# Changing a Minibinder at the Surface of SigW

Picture a patch of helices and loops, with hydrophobic side chains and a histidine bordered by charged residues. This is the surface our 88-residue minibinder covers on SigW, an ECF RNA polymerase sigma factor from Bacillota. All the structures and effects here are computed predictions, untested by experiment.

Here is the target: MDVPEEIIQRVCHKDERAYEELFRLAWDQAVRTCWLILRHQHDAEEAAQDAFIKLYVHRQHLKDVRAFRNWFYRILVNTALDKVRKRKTVIDIDEIRISNQNNDILQAERRMLIDEAMRHLSYGERTAVVLVHFIGYTEAEAAEVAGWKLGKLKYRLNRARRVLAREINEEVKNGVDKEGGSVCLTYSARR

Here is our starting binder: MSEEELRNEVVDVKLALLLLIPAGSPIEKSLKRLRKFLASSPYPEVRARLAIEKLRELKEVGLMSPEEADELIEEVEEFIEEYRRRRR

Co-folded model of the target and the binder:
Amino acid sequence: MDVPEEIIQRVCHKDERAYEELFRLAWDQAVRTCWLILRHQHDAEEAAQDAFIKLYVHRQHLKDVRAFRNWFYRILVNTALDKVRKRKTVIDIDEIRISNQNNDILQAERRMLIDEAMRHLSYGERTAVVLVHFIGYTEAEAAEVAGWKLGKLKYRLNRARRVLAREINEEVKNGVDKEGGSVCLTYSARR
Amino acid sequence: MSEEELRNEVVDVKLALLLLIPAGSPIEKSLKRLRKFLASSPYPEVRARLAIEKLRELKEVGLMSPEEADELIEEVEEFIEEYRRRRR
């Protein structure tokens, strides 16, 4: 969470303006975290909103910045995975369109690349990648936040790495580059 | 370092540059995240060299602006110099 420690300390002491500032600073990352796991905009926003409500209700029970951060991401991940378990309908009538498509084509292209690669991961594998590589936890911290044994987190990360190596790896071009008429079906990592 | 460890480092560098250093972040936050990512490897110099290679690739193919890529590369080069000084 990219929020100054001073703001988090003030939130823990029930400073209302600090909470508003925390929400403003952390909302986009919270939604992005949930979206990378759920891949559904409305559900991601709902999970993030639920997490911020719980944070507000329980803010005085957390004594330091690390406990606060770990507690928040535990709620965020658990709320997202609960939506998976409830078998939420994939298609939403009011599908949320990303309205912030600005003229930053480079940022959009990088985002699309990683979003496409991650669609091939399981929800557990996405959770592991998000905690370690998006949020920046160590493997031990990520396991604690997710409520998993460390071996389970490592297993999911290793599976995710194998899938992502196939999906992001430019090696697919080497396999397709066989001579005319004869297309060598070198499989992309999408399988 | 084993071959598998190197492959994992390559994937982790790609993930970090695409996820941990998100598009649209203020450059100061990206630099801080990058340094933490580099230092967290059991092989910080290898990770840093892979990061420079990937940043150059992103710049070359047009997925990252030259300005952002050059600032990140400069930070990684400074990290390498600091790392080598500490080992002497």

The binder's first helix makes most of the contacts. Its Val11, Leu15, Leu18 and Leu19 lie along the patch, while Asp12 forms a salt bridge with the target's Arg161. We compare each mutant with the best design so far.

## Asp12Glu and Leu20Val

Together, the Asp12Glu and Leu20Val changes are predicted to hurt binding badly. Besides its salt bridge, Asp12 touches target His133, to which Leu20 makes a backbone hydrogen bond. Glutamate keeps the charge but reaches farther, and valine is less comfortable in a helix. Either might matter, but the mutant cannot be placed reliably. We keep the starting design.

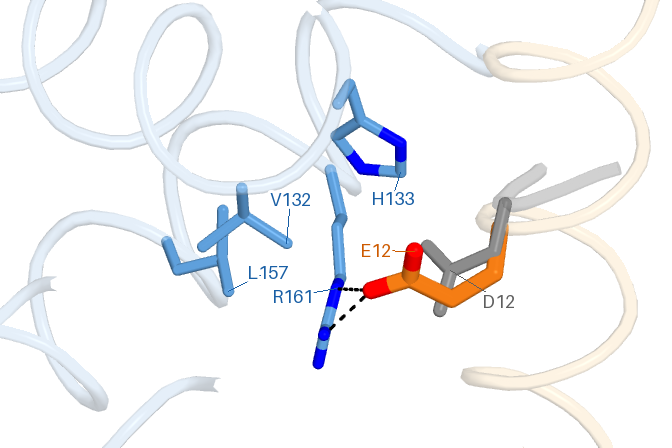
Asp12Glu, with the old side chain gray, the new one orange, and target residues including His133 and Arg161 blue. Each close-up shows one of several predicted models, with close polar atoms joined by dashes; the text goes by what most predictions agree on, which may be fewer bonds.

## Ala16Thr, Pro22Ala and Gly24Asn

What Ala16Thr, Pro22Ala and Gly24Asn produce is essentially unaltered predicted binding. On the first helix, Thr16 gains a hydrogen bond to target His133, and in the following loop Ala22 reaches target Ile114. The binder also shifts and loses Leu20's backbone bond, so gains and losses may cancel. We leave these changes behind.

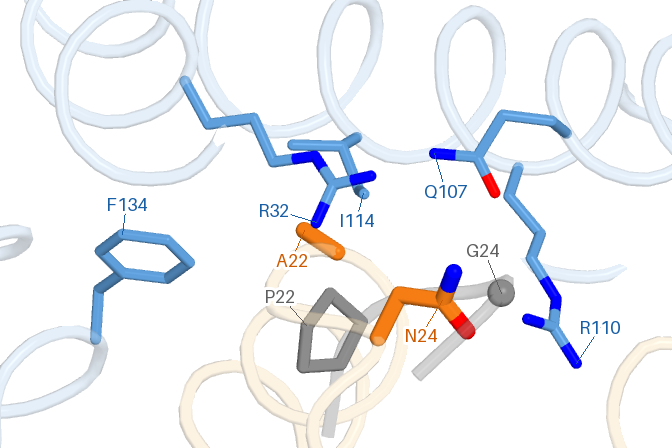
Pro22Ala and Gly24Asn, with target Arg32, Arg110 and Ile114.

## Lys14Leu, Leu18Arg and Leu19Phe

It is through Lys14Leu, Leu18Arg and Leu19Phe that the binder is next modified, and its predicted affinity rises. Arg18 keeps leucine's contact with target Ile114 and adds a salt bridge to Asp115, despite the target's positive Arg32 and Arg111 nearby. Phe19 sits, as leucine did, against target Leu36, Met118 and Phe134, while Leu14 only grazes target Ile168, where lysine rested.

The new charge pair and an aromatic ring in hydrophobic surroundings are both plausible contributors, though we cannot separate them. All three changes go forward.

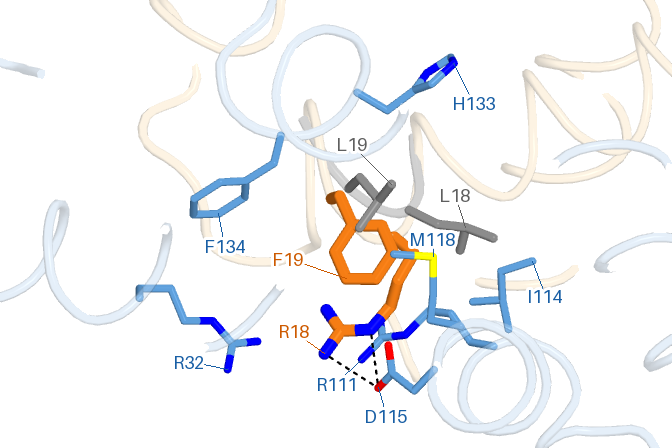
Leu18Arg and Leu19Phe, with target Ile114, Asp115, Met118 and Phe134.

## Ala16Ser and Arg18Gly

The model says Ala16Ser with Arg18Gly weakens the interface. Serine, like alanine, just brushes target His133. Glycine gives up the salt bridge to target Asp115 and most of arginine's packing, and its flexibility may also loosen the helix. That seems the likelier cause, and we keep neither change.

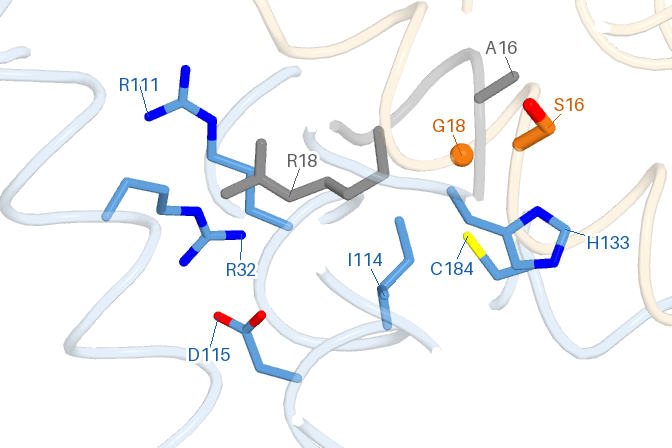
Arg18Gly and Ala16Ser, with target Ile114, Asp115 and His133.

## Glu5Asp, Val10Arg and Leu50Phe

The predicted binding verdict for Glu5Asp, Val10Arg and Leu50Phe: steady. Position 5 has no lasting contact either way. Val10 and the third helix's Leu50 both touch target Leu185, and their replacements let it go, suggesting that this contact matters little. The best design so far stands.

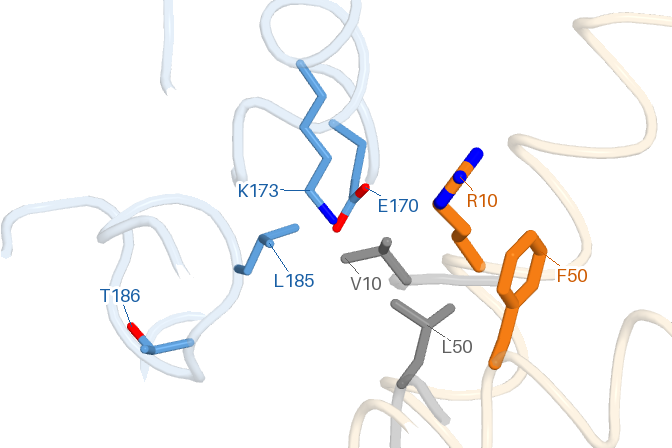
Val10Arg and Leu50Phe, with target Leu185 and Thr186.

## Glu3Tyr, Arg7Gln and Leu14Ser

The Glu3Tyr, Arg7Gln and Leu14Ser changes hurt predicted binding severely. Position 3 stays off the target, position 7 still meets target Ala165, and Ser14 skims target Ile114 and Ile168. These small differences hardly explain the drop. Serine may weaken the helix or its hydrophobic face, but that is an inference. We discard this mutant.

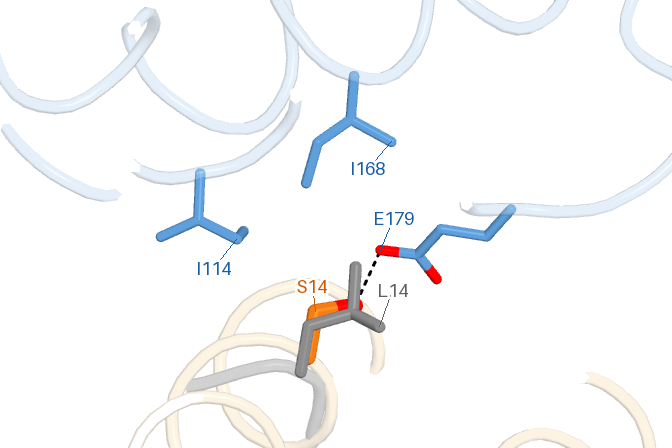
Leu14Ser, with target Ile114 and Ile168.

## Val11Asn, Leu15Met and Leu63Phe

What Val11Asn, Leu15Met and Leu63Phe produce is far weaker predicted binding. Beforehand, Val11 nestles against target Arg161, Leu164 and Ala165, Leu15 against target Ile114, Val129, His133 and Leu164, and the loop's Leu63 makes only glancing contact. Afterward, no dependable arrangement emerges. Polar asparagine may suit valine's greasy site poorly, though the other changes could contribute. None is kept.

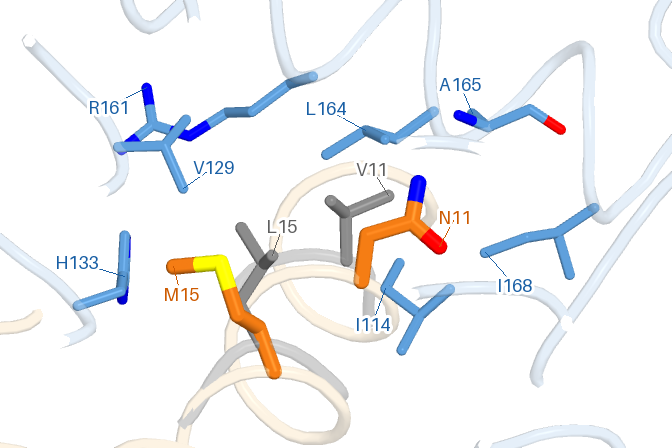
Leu15Met and Val11Asn laid onto the earlier design's pose, with target Val129, His133, Leu164 and Ala165.

## Val10Ala, Asp12Asn and Phe19Met

With Val10Ala, Asp12Asn and Phe19Met, the binder's computed affinity falls sharply, and its placement becomes uncertain. Asparagine lacks the charge that pairs with target Arg161, methionine removes the ring lying against target Met118 and Phe134, and alanine shortens the side chain touching target Leu185. Since position 10 has already tolerated arginine, the other two are likelier suspects. We move on without them.

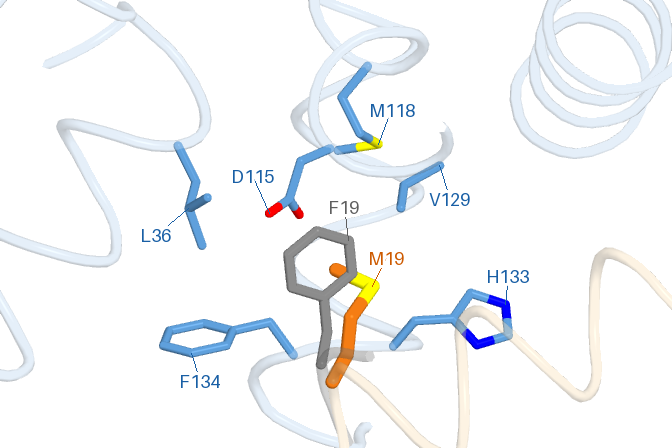
Phe19Met laid onto the earlier design's pose, with target Leu36, Met118 and Phe134.

## Val10Ser and Lys29Tyr

The model says Val10Ser and Lys29Tyr leave the interface about as strong as before. Position 10 trades target Leu185 for Tyr187, and on the second helix Tyr29 loses lysine's salt bridge to target Asp2. Apparently, then, some salt bridges are dispensable. The best design so far is unchanged.

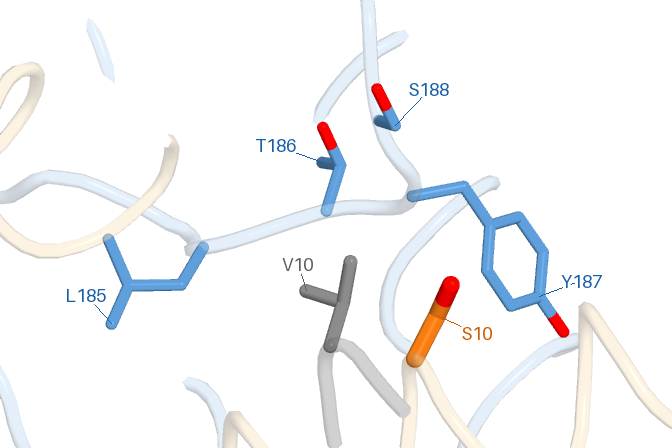
Val10Ser, with target Leu185 and Tyr187.

## Asp12Tyr and Phe19Leu

The predicted binding verdict for Asp12Tyr and Phe19Leu: much worse, with no trustworthy placement. Bulky, neutral tyrosine cannot replace the salt bridge to target Arg161, and leucine offers target Met118 and Phe134 less surface. Leucine does fit there in the starting design, so suspicion leans toward position 12. We keep neither.

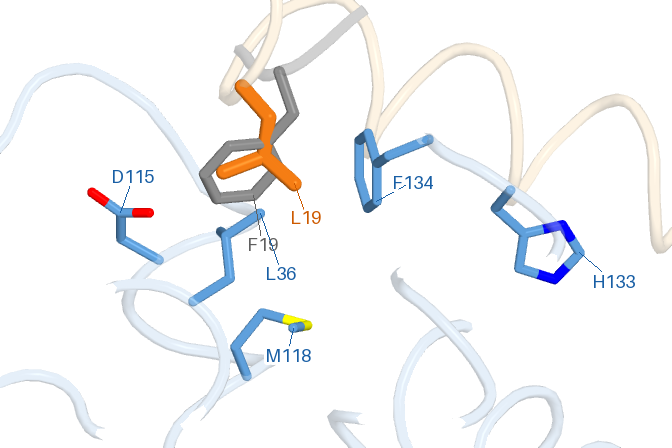
Phe19Leu, with target Leu36, Met118 and Phe134.

## Val13Ile, Leu20Ile and Lys32Arg

The Val13Ile, Leu20Ile and Lys32Arg changes hurt modelled binding greatly. Binder positions 13 and 32 make no lasting target contact before or after. Ile20 loses leucine's packing and backbone bond with target His133, and the binder's Arg33 and Lys36 lose hydrogen bonds to the nearby target backbone. Perhaps isoleucine, branching close to the main chain, unsettles this edge of the interface. We set the mutant aside.

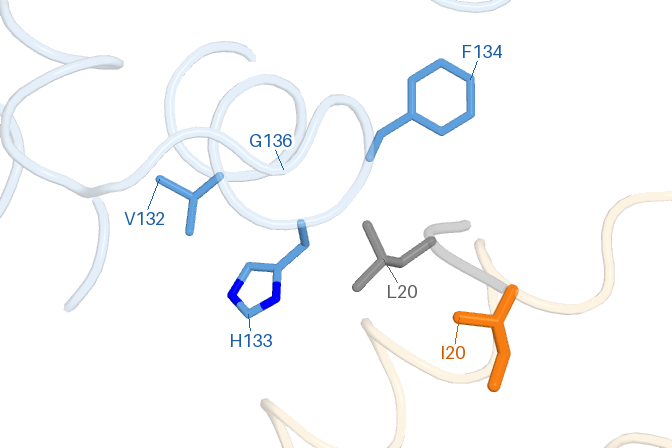
Leu20Ile, with target His133, Phe134 and Gly136.

## Val11Ile and Gly24Asn

It is through Val11Ile and Gly24Asn that the binder now changes, and its expected affinity rises. Ile11 keeps valine's contacts with target Arg161, Leu164 and Ala165 and, with one more carbon, also reaches Ile168. As the binder shifts, Arg18 meets target Met112 and Phe19 meets target His133.

Asn24 has no steady contact and also appears in an earlier neutral mutant, so fuller packing at position 11 is the likelier explanation, though it is never tested alone. Both changes join the best design so far.

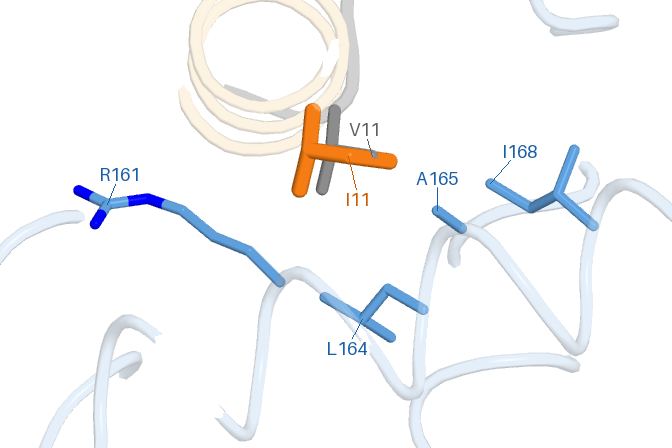
Val11Ile, with target Arg161, Leu164, Ala165 and Ile168.

## Val13Ala and Ala16Thr

The model says Val13Ala and Ala16Thr weaken the interface drastically. Position 13 remains out of contact, while Thr16 again hydrogen-bonds to target His133, which alanine only brushes. Meanwhile, binder Arg33 loses its bonds to the target backbone, and Leu14 leaves target Ile114. Threonine is tolerated in an earlier mutant, so the cause may be its new context or an indirect effect of Ala13. Neither stays.

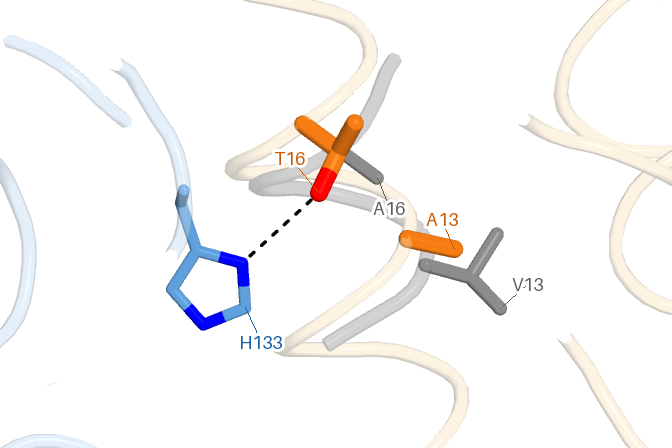
Ala16Thr and Val13Ala, with target His133.

## Arg18Gln, Arg33Ser and Phe37Arg

The computed binding verdict for Arg18Gln, Arg33Ser and Phe37Arg: greatly worsened. Without a reliable complex, we reason from the old contacts. Glutamine cannot form the salt bridge to target Asp115, and serine is probably too short to reach the backbone of target His133 and Phe134. Arg37 adds charge where phenylalanine lightly touched that histidine. Any could contribute, and we drop all three.

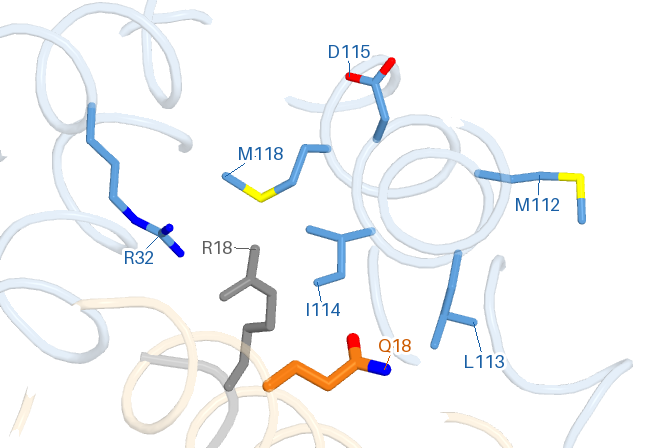
Arg18Gln, with target Met112, Ile114 and Asp115.

## Leu15Phe and Leu58Gln

The Leu15Phe and Leu58Gln changes hurt predicted binding heavily. Phe15 loses target Leu164 and reaches Leu36, Met118 and Phe134, the patch Phe19 normally occupies. On the third helix, Gln58 keeps target Met112 and adds a hydrogen bond to the backbone of target Leu113. The binder sits differently overall, suggesting that the larger ring may not fit leucine's place. We keep neither change.

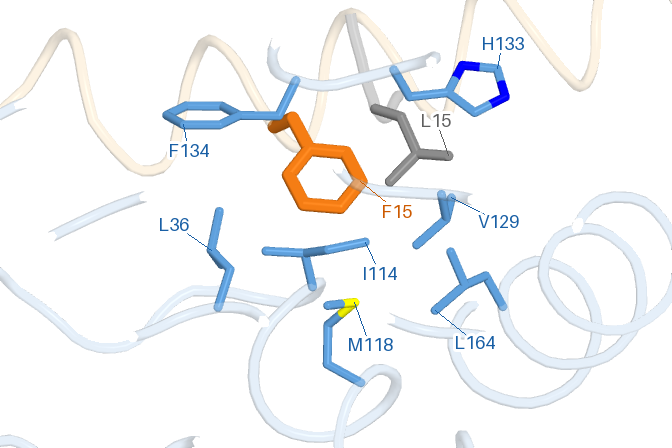
Leu15Phe, with target Leu36, Met118, Val129, His133 and Leu164.

## What SigW wants from a binder

Our best design overall carries Val11Ile, Lys14Leu, Leu18Arg, Leu19Phe and Gly24Asn. It is predicted to bind far better than the start, with a confidently modelled interface.

Here is its sequence: MSEEELRNEVIDVLLALRFLIPANSPIEKSLKRLRKFLASSPYPEVRARLAIEKLRELKEVGLMSPEEADELIEEVEEFIEEYRRRRR

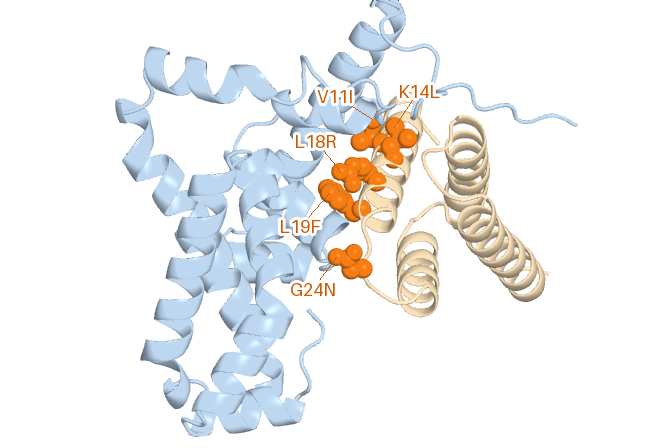
The whole final complex, with the target pale blue, the binder pale orange, and side chains that differ from the start as orange spheres.

The predictions favor a helix with a closely fitted hydrophobic face: isoleucine at 11 against target Leu164 and Ile168, leucine at 14 against target Ile114, leucine at 15 against target Val129 and His133, and phenylalanine at 19 against target Leu36, Met118 and Phe134. Around that face, they favor aspartate at 12 for target Arg161, arginine at 18 for target Asp115, and arginine at 33 for the target's backbone. Binder positions 5, 10 and 29 look more forgiving.

Because the changes come in groups, the warnings are inferences. The predictions argue against removing the charges at 12, 18 and 33, putting polar residues at 11 or 14, or enlarging 15. Even conservative swaps at 12, 13 and 20 accompany large losses. And a new hydrogen bond is no guarantee of stronger predicted binding, so always check what the rest of the interface gives up.